# Side-chain replacements in a minibinder against PemK

Target, the growth inhibitor PemK from Bacteroidota: MMYNQGDIVIIKFPFSDLPEVKKRPALVISNDKVNCTGDYLLVQITSKIKNDGLSFKLSPEDFVNNKSLPLESYIRLHKIFLLNSNLILSKATSIKDVCLSEITKNIIKLIN

Starting binder, 64 residues: DEEEKHKKQLIIAKIAIKIIKKMKKKGASKKEIIKLFKFLEEILGDDFDFGWAFLYDILEDDDD

Predicted complex (target, then binder):
């Protein structure tokens, strides 16, 4: 299944200290040049508040068709990772293009 | 359709989150809460995937 930039997807990966597998939300930030390879650049989503200036808060109006998430959600701007599509389970929702552009702009500020 | 599926998943997730927070407040262990996750996943299937992801986030002490 192919995912698009701005999609919020559910991914799986193991606990570091348990045999169980956990599922987590993440935002697709890569474009089709990357995505067509089957690999995706993702950024972490958390419900926890951090006071380090590296969080971007998602507001209800940022979601396409108001399809919000069940908890207050924050993009952790520095928590970028690569994942193959076989570890992406499903699409939960997506964010509007203006929100995606703002997030991308803030991520770029972290690397110049 | 897809909008109705999202609403159902959101409602299920919100109810499950409330239950898990109450269990934590009463001293339930991480293993007991994970048992409930697995039970809910077994009976709800895909309808619980959305809530499942966020329930694990609640359980973690740090997101790092």
């Amino acid at each position: 299944m192919m995912y698009n930039q701005g999609d919020i997807v559910i991914i799986k990966f193991p606990f570091s200290d348990l045999p169980e597998v956990k599922k987590r939300p993440a935002l697709v930030i890569s474009n089709d040049k990357v995505n067509c390879t089957g690999d995706y650049l993702l950024v972490q989503i958390t419900s926890k508040i951090k006071n380090d200036g590296l969080s971007f808060k998602l507001s209800p109006e940022d979601f396409v068709n108001n399809k919000s998430l069940p908890l207050e959600s924050y993009i952790r701007l520095h928590k970028i990772f690569l994942l193959n599509s076989n570890l992406i389970l499903s699409k939960a929702t997506s964010i509007k293009d203006v929100c995606l552009s703002e997030i991308t702009k803030n991520i770029i500020k972290l690397i110049n | 359709d897809e909008e109705e599926k999202h609403k159902k998943q959101l409602i299920i997730a919100k109810i499950a989150i409330k239950i898990i927070k109450k269990m934590k407040k009463k001293g339930a262990s991480k293993k007991e809460i994970i048992k409930l996750f697995k039970f809910l996943e077994e009976i709800l299937g895909d309808d619980f995937d959305f809530g499942w992801a966020f329930l694990y986030d609640i359980l973690e002490d740090d997101d790092d």

The site combines nonpolar side chains, including target Ile10, Pro25, Leu69, Pro70 and Leu71, with basic ones such as target Lys23, Arg24 and Lys48. Binder helix 1 follows the target's Lys67 to Leu71 loop, helix 2 supplies salt bridges, and helix 3 crosses the nonpolar surface before an acidic tail.

All structures and binding effects here are computed, not measured. Each step modifies the incumbent, the best design so far. Residues belong to the binder unless identified as the target's.

## Trp52 to Met, Ile58 to Leu

Should this variant be considered a downgrade? No, it is predicted to be a lateral move, and the starting design stays. In helix 3, Trp52 rests against target Lys23, which Met52 only grazes. Leu58 preserves the contact with target Leu71. The large indole ring appears dispensable.

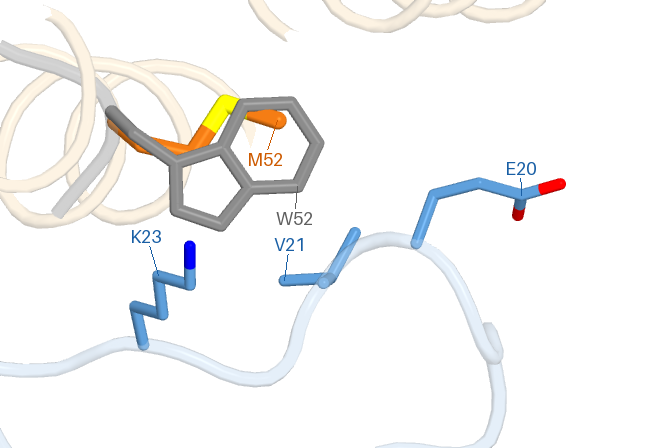
Trp52 to Met near target Glu20, Val21 and Lys23, with the old side chain gray, the new one orange and target residues blue. Throughout, dashed lines are the polar contacts of just the one model drawn; the description keeps to bonds found in a majority of the models.

## Ala13 to Glu, Ala53 to Glu

Will the target be bound less tightly? Yes, predicted binding weakens, and both replacements are dropped. Ala13 in helix 1 meets target Pro70, while Ala53 in helix 3 fits against target Ile10, Lys23 and Arg24. The variant cannot be placed reliably, so crowding by the larger, charged glutamates is only an inference.

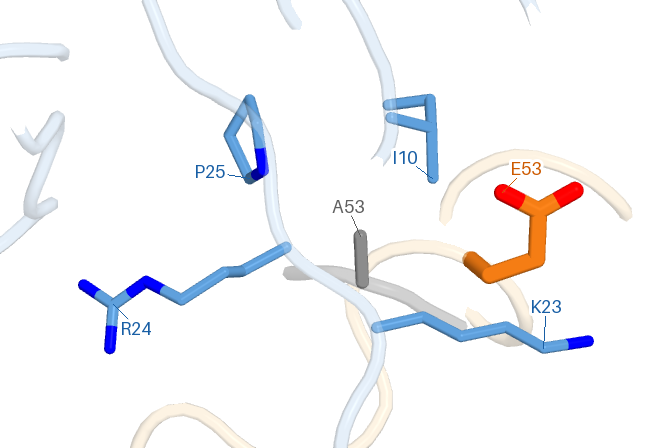
Ala53 to Glu beside target Ile10, Lys23, Arg24 and Pro25.

## His6 to Ser, Leu10 to Val, Ile58 to Ser

Do these replacements improve binding? No, modelled binding worsens, and the incumbent stands. His6 in helix 1 lies against target Lys67 and hydrogen-bonds to the backbone of target Ser68. Leu10 and Ile58 together cover target Leu69 through Leu71. Shortening all three plausibly loosens this grip, though no dependable pose shows it.

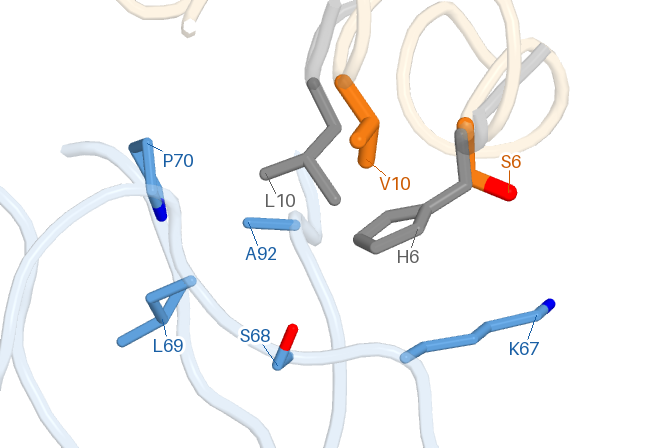
Leu10 to Val and His6 to Ser, overlaid on the earlier pose, near target Lys67 through Pro70.

## Lys5 to Arg, His6 to Tyr, Trp52 to Leu

Does binding go down? No, it is predicted to rise, making this the incumbent. Tyr6 keeps histidine's contacts with target Lys67 and Ser68, Leu52 still meets target Lys23, and position 5 stays unengaged. Elsewhere, Asp57 and Glu60 gain packing while Leu10 and Tyr56 lose some. These contacts single out no cause.

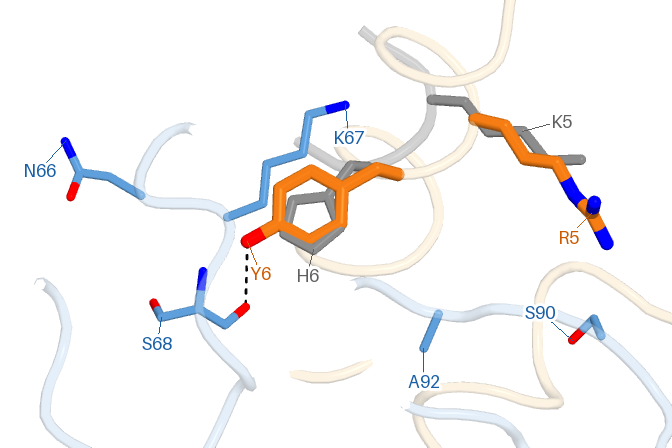
His6 to Tyr and Lys5 to Arg, with target Asn66, Lys67 and Ser68.

## Leu10 to Phe, Asp63 to Asn

Is this a downgrade from the incumbent? No, it is a computed upgrade, and both replacements carry forward. In helix 1, Leu10 now reaches only target Pro70, whereas Phe10 also covers target Leu69. In the tail, Asn63 gives up a faint contact with target Lys50. Broader nonpolar coverage is the likelier cause, though it is not isolated.

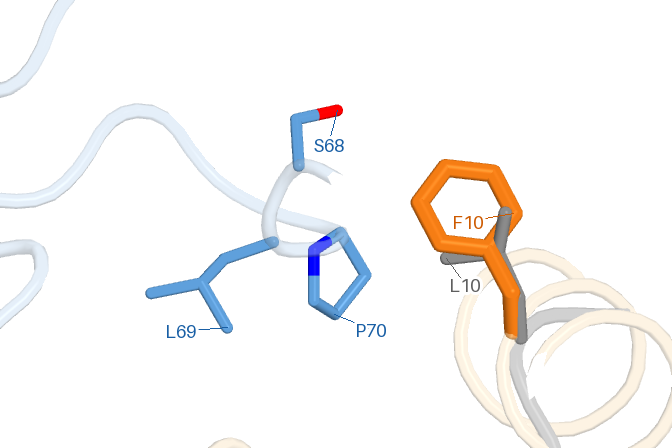
Leu10 to Phe beside target Ser68, Leu69 and Pro70.

## Glu3 to Asp, Asp49 to Leu, Phe50 to Leu

Will the target be held less tightly? No, more tightly in the model, so all three are kept. Asp3 in helix 1 adds a salt bridge to target Lys67. In helix 3, Leu49 surrenders a salt bridge with target Lys23 but stays against it and gains target Ile10 and Leu89. Leu50 keeps target Pro70 and trades target Leu69 and Ala92 for Ile10. The leucines probably suit these nonpolar strand residues.

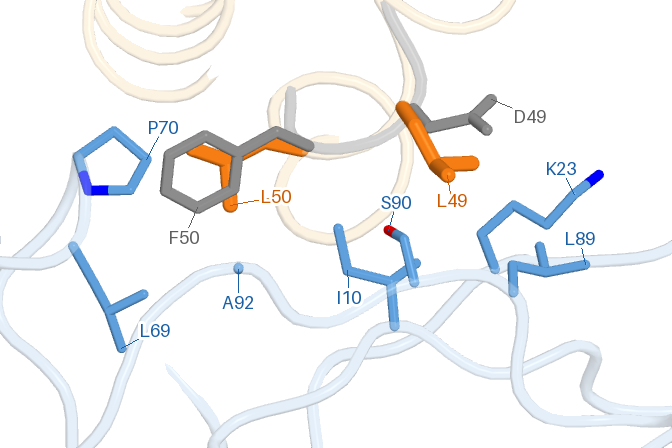
Phe50 to Leu and Asp49 to Leu among target Ile10, Lys23, Pro70 and Leu89.

## Tyr6 to Ala, Ile17 to Gln, Asp61 to Asn

Does this combination improve binding? No, predicted binding is far worse, and it is discarded. Ala6 loses target Lys67 and the hydrogen bond to target Ser68. Polar Gln17, also in helix 1, retains target Leu71 but loses target Pro70. Tail position 61 skims target Lys48 either way, so the helix 1 losses seem more important.

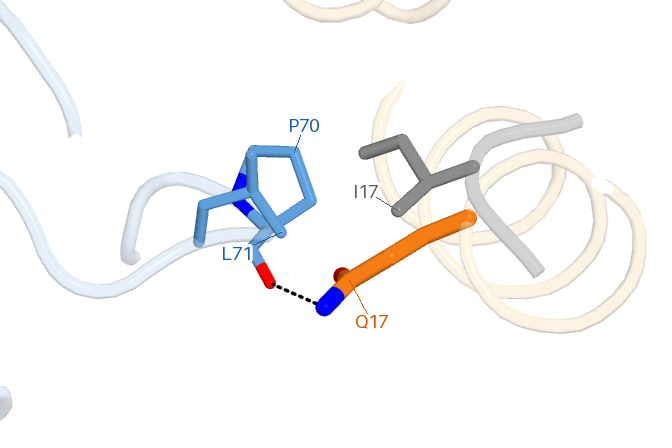
Ile17 to Gln beside target Pro70 and Leu71.

## Phe39 to Lys, Ile58 to Leu

Should this pair count as a downgrade? No, the prediction is essentially level, and the incumbent remains. Position 39 in helix 2 makes no lasting target contact in either form. Leu58 meets target Leu71 as isoleucine does, consistent with their similar size and chemistry.

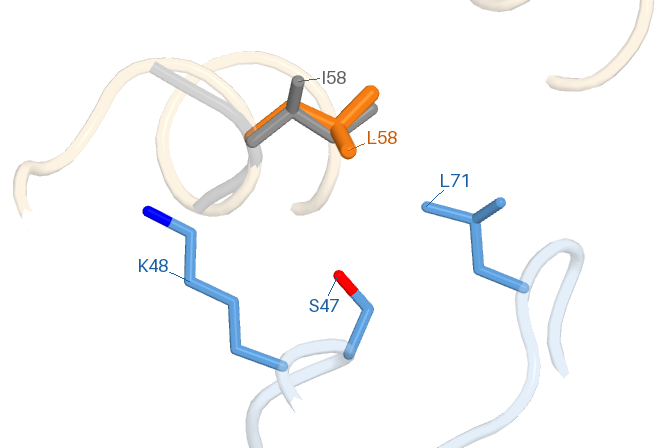
Ile58 to Leu near target Ser47, Lys48 and Leu71.

## Ala53 to Leu, Asp61 to Asn

Is binding reduced afterward? Yes, computed binding falls sharply, and neither replacement is kept. Leu53 retains target Ile10 but exchanges target Lys23 and Arg24 for Pro25. Leu49 loses target Leu89, and Glu60 loses a salt bridge to target Arg24. Extra bulk may displace helix 3. Asn61 still only brushes target Lys48, but having accompanied another large loss, it cannot be cleared.

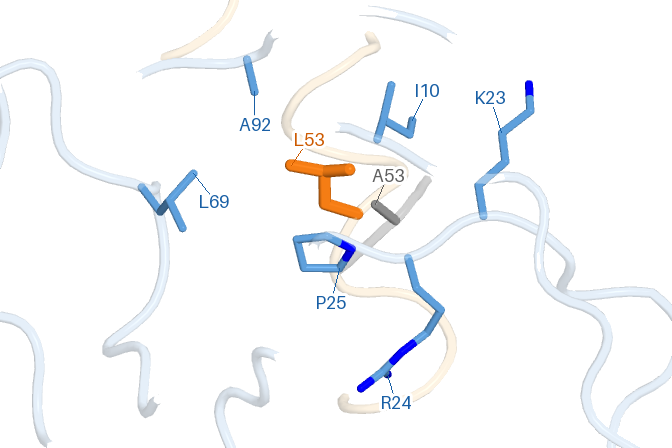
Ala53 to Leu among target Ile10, Lys23, Arg24 and Pro25.

## Ile20 to Ala, Tyr56 to Pro

Does this pair strengthen binding? Yes, according to the prediction, and it becomes the incumbent. In helix 3, Tyr56 leans on target Lys22, whereas Pro56 meets target Val21 and Arg24. Position 20 in helix 1 stays off the target, while Ile34 gains target Glu20 and Val21. Smaller side chains may let the helices settle differently, despite proline's usual cost in a helix.

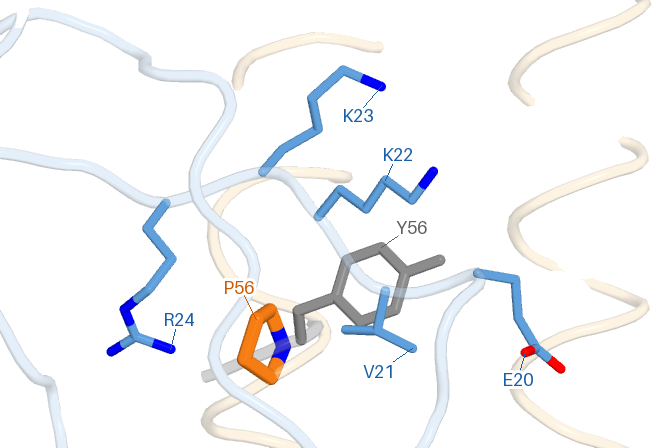
Tyr56 to Pro near target Val21, Lys22 and Arg24.

## Ala13 to Leu, Leu49 to Arg, Leu50 to Ile

Will these replacements loosen the hold on the target? Yes, greatly in the model, so the incumbent stays. All three positions keep their partners, and Arg49 even adds hydrogen bonds to target Ser90 and the backbone of target Leu89. Phe10 loses target Leu69, but the contacts hardly explain so large a fall. Crowding at position 13 or positive charge near target Lys23 could contribute.

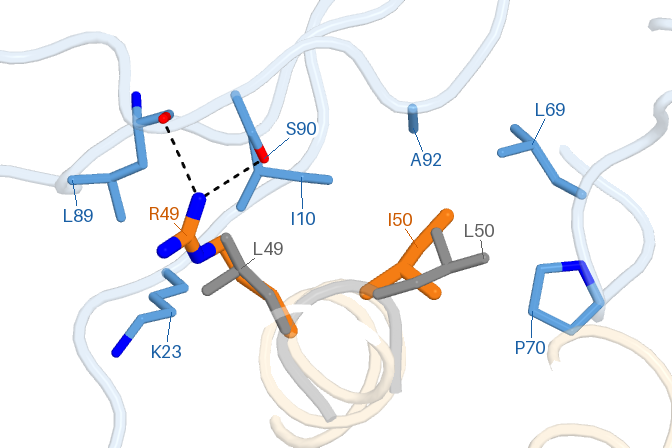
Leu49 to Arg and Leu50 to Ile among target Ile10, Lys23, Leu89 and Ser90.

## Ile17 to Ala, Lys24 to Glu, Leu52 to Lys

Does binding decline after this step? Yes, a steep drop is predicted, and the variant is set aside. Ala17 loses target Pro70 and scarcely reaches target Leu71. Lys52 replaces packing with a like charge beside target Lys23. Glu24 in helix 1 removes a possible repulsion with target Lys48, apparently too little to compensate.

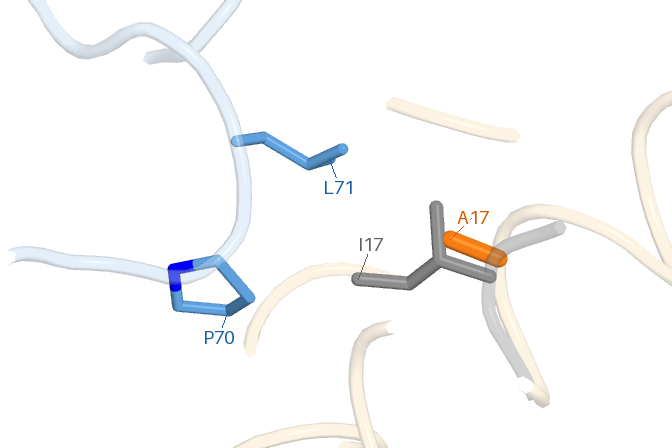
Ile17 to Ala beside target Pro70 and Leu71.

## Pro56 to Glu, Ile58 to Leu, Asp61 to Pro

Is this variant a downgrade? No, it is a predicted upgrade and the new incumbent. Glu56 keeps target Val21, hydrogen-bonds to target Ser16 and forms a salt bridge with target Arg24. Pro61 gains a backbone hydrogen bond to target Lys48, and Asn63 engages target Ile49. Leu58 only grazes target Leu71. Charge pairing and a stiffer tail may both help.

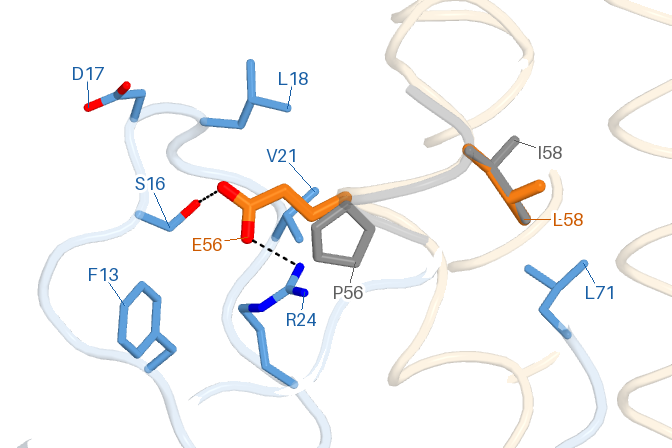
Pro56 to Glu and Ile58 to Leu, with target Ser16, Val21, Arg24 and Leu71.

## Lys8 to Arg, Lys21 to Arg

Will the target be bound less tightly now? No, about equally tightly in the model, and the incumbent holds. Both helix 1 replacements conserve charge. Position 8 has no stable target partner, and position 21 remains at the fringe of target Leu71.

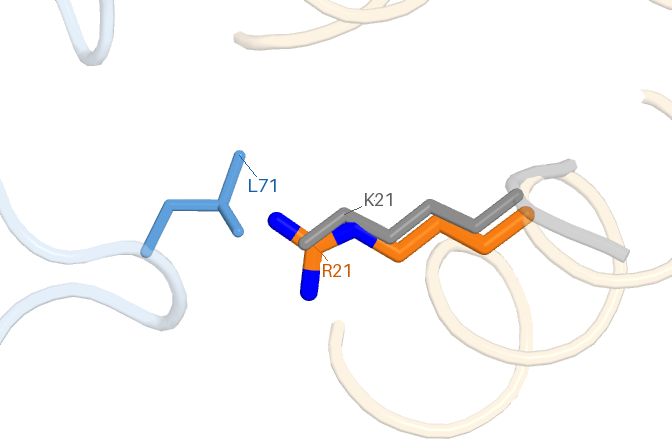
Lys21 to Arg near target Leu71.

## Lys8 to Arg, Ile12 to Val, Ile43 to Lys

Do these replacements help binding? No, they are computed to be roughly neutral and are not adopted. These positions in helices 1 and 2 lack persistent target contacts before and after, which probably explains why even a new charge matters little.

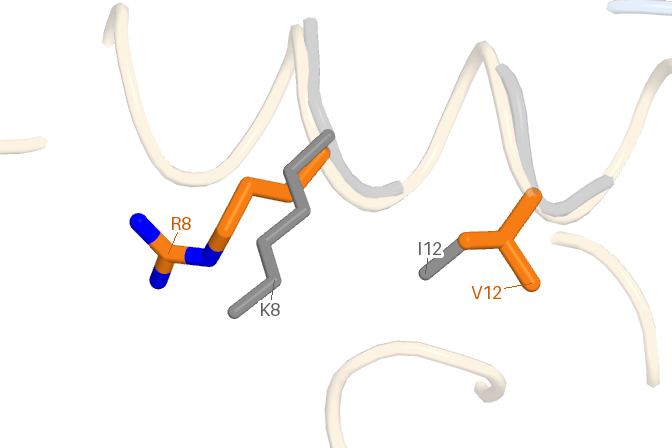
Lys8 to Arg and Ile12 to Val, with no target residue close enough to draw.

## Glu4 to Ala, Lys26 to Asn

Does binding go down with this pair? No, it is predicted to stay level, leaving the incumbent in place. Each replacement removes a helix 1 charge, but neither position engages the target steadily in either form.

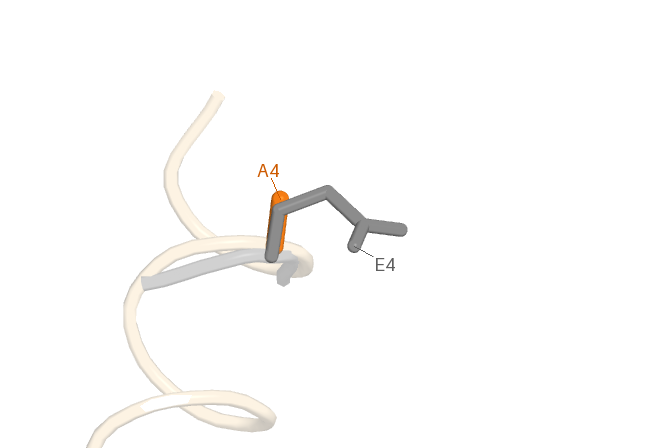
Glu4 to Ala, with no target residue near enough to show.

## What the predictions favor

The best design comes from step 13 and is predicted to bind far better than the start: DEDERYKKQFIIAKIAIKIAKKMKKKGASKKEIIKLFKFLEEILGDDFLLGLAFLEDLLEPDND

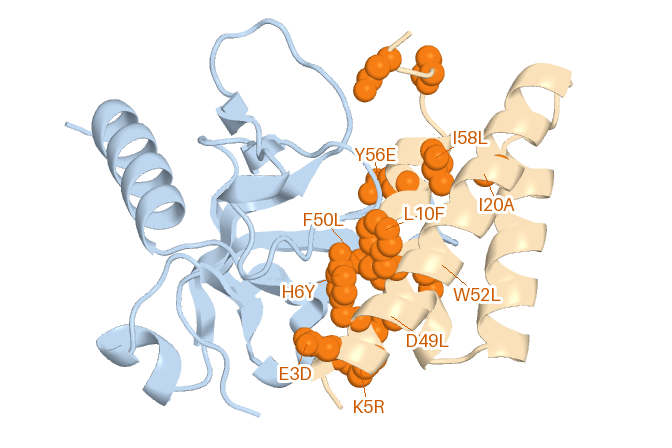
The final complex, with the target pale blue, the binder pale orange and side chains that differ from the start as orange spheres.

Because replacements come in groups, individual preferences remain inferences. Along the target's Lys67 to Leu71 loop, the predictions favor aromatic Tyr6 and Phe10, small Ala13 and nonpolar Ile17, joined by the unvaried Phe54. Against the strands, they favor leucines at 49 and 50 on target Ile10, a nonpolar residue at 52 and small Ala53.

Acidic side chains pair with the surrounding positive charges: Asp3 with target Lys67, Glu41 with target Lys23, and Glu56 and Asp57 with target Arg24. Asp57, never varied, also hydrogen-bonds to target Thr46 and Ser47, while the tail's backbone holds target Lys48.

The predictions argue against shrinking positions 6 and 10, a small or polar residue at 17, bulk at 13 or 53, and positive charge at 49 or 52. Steps confined to positions with little or no target contact leave predicted binding about the same.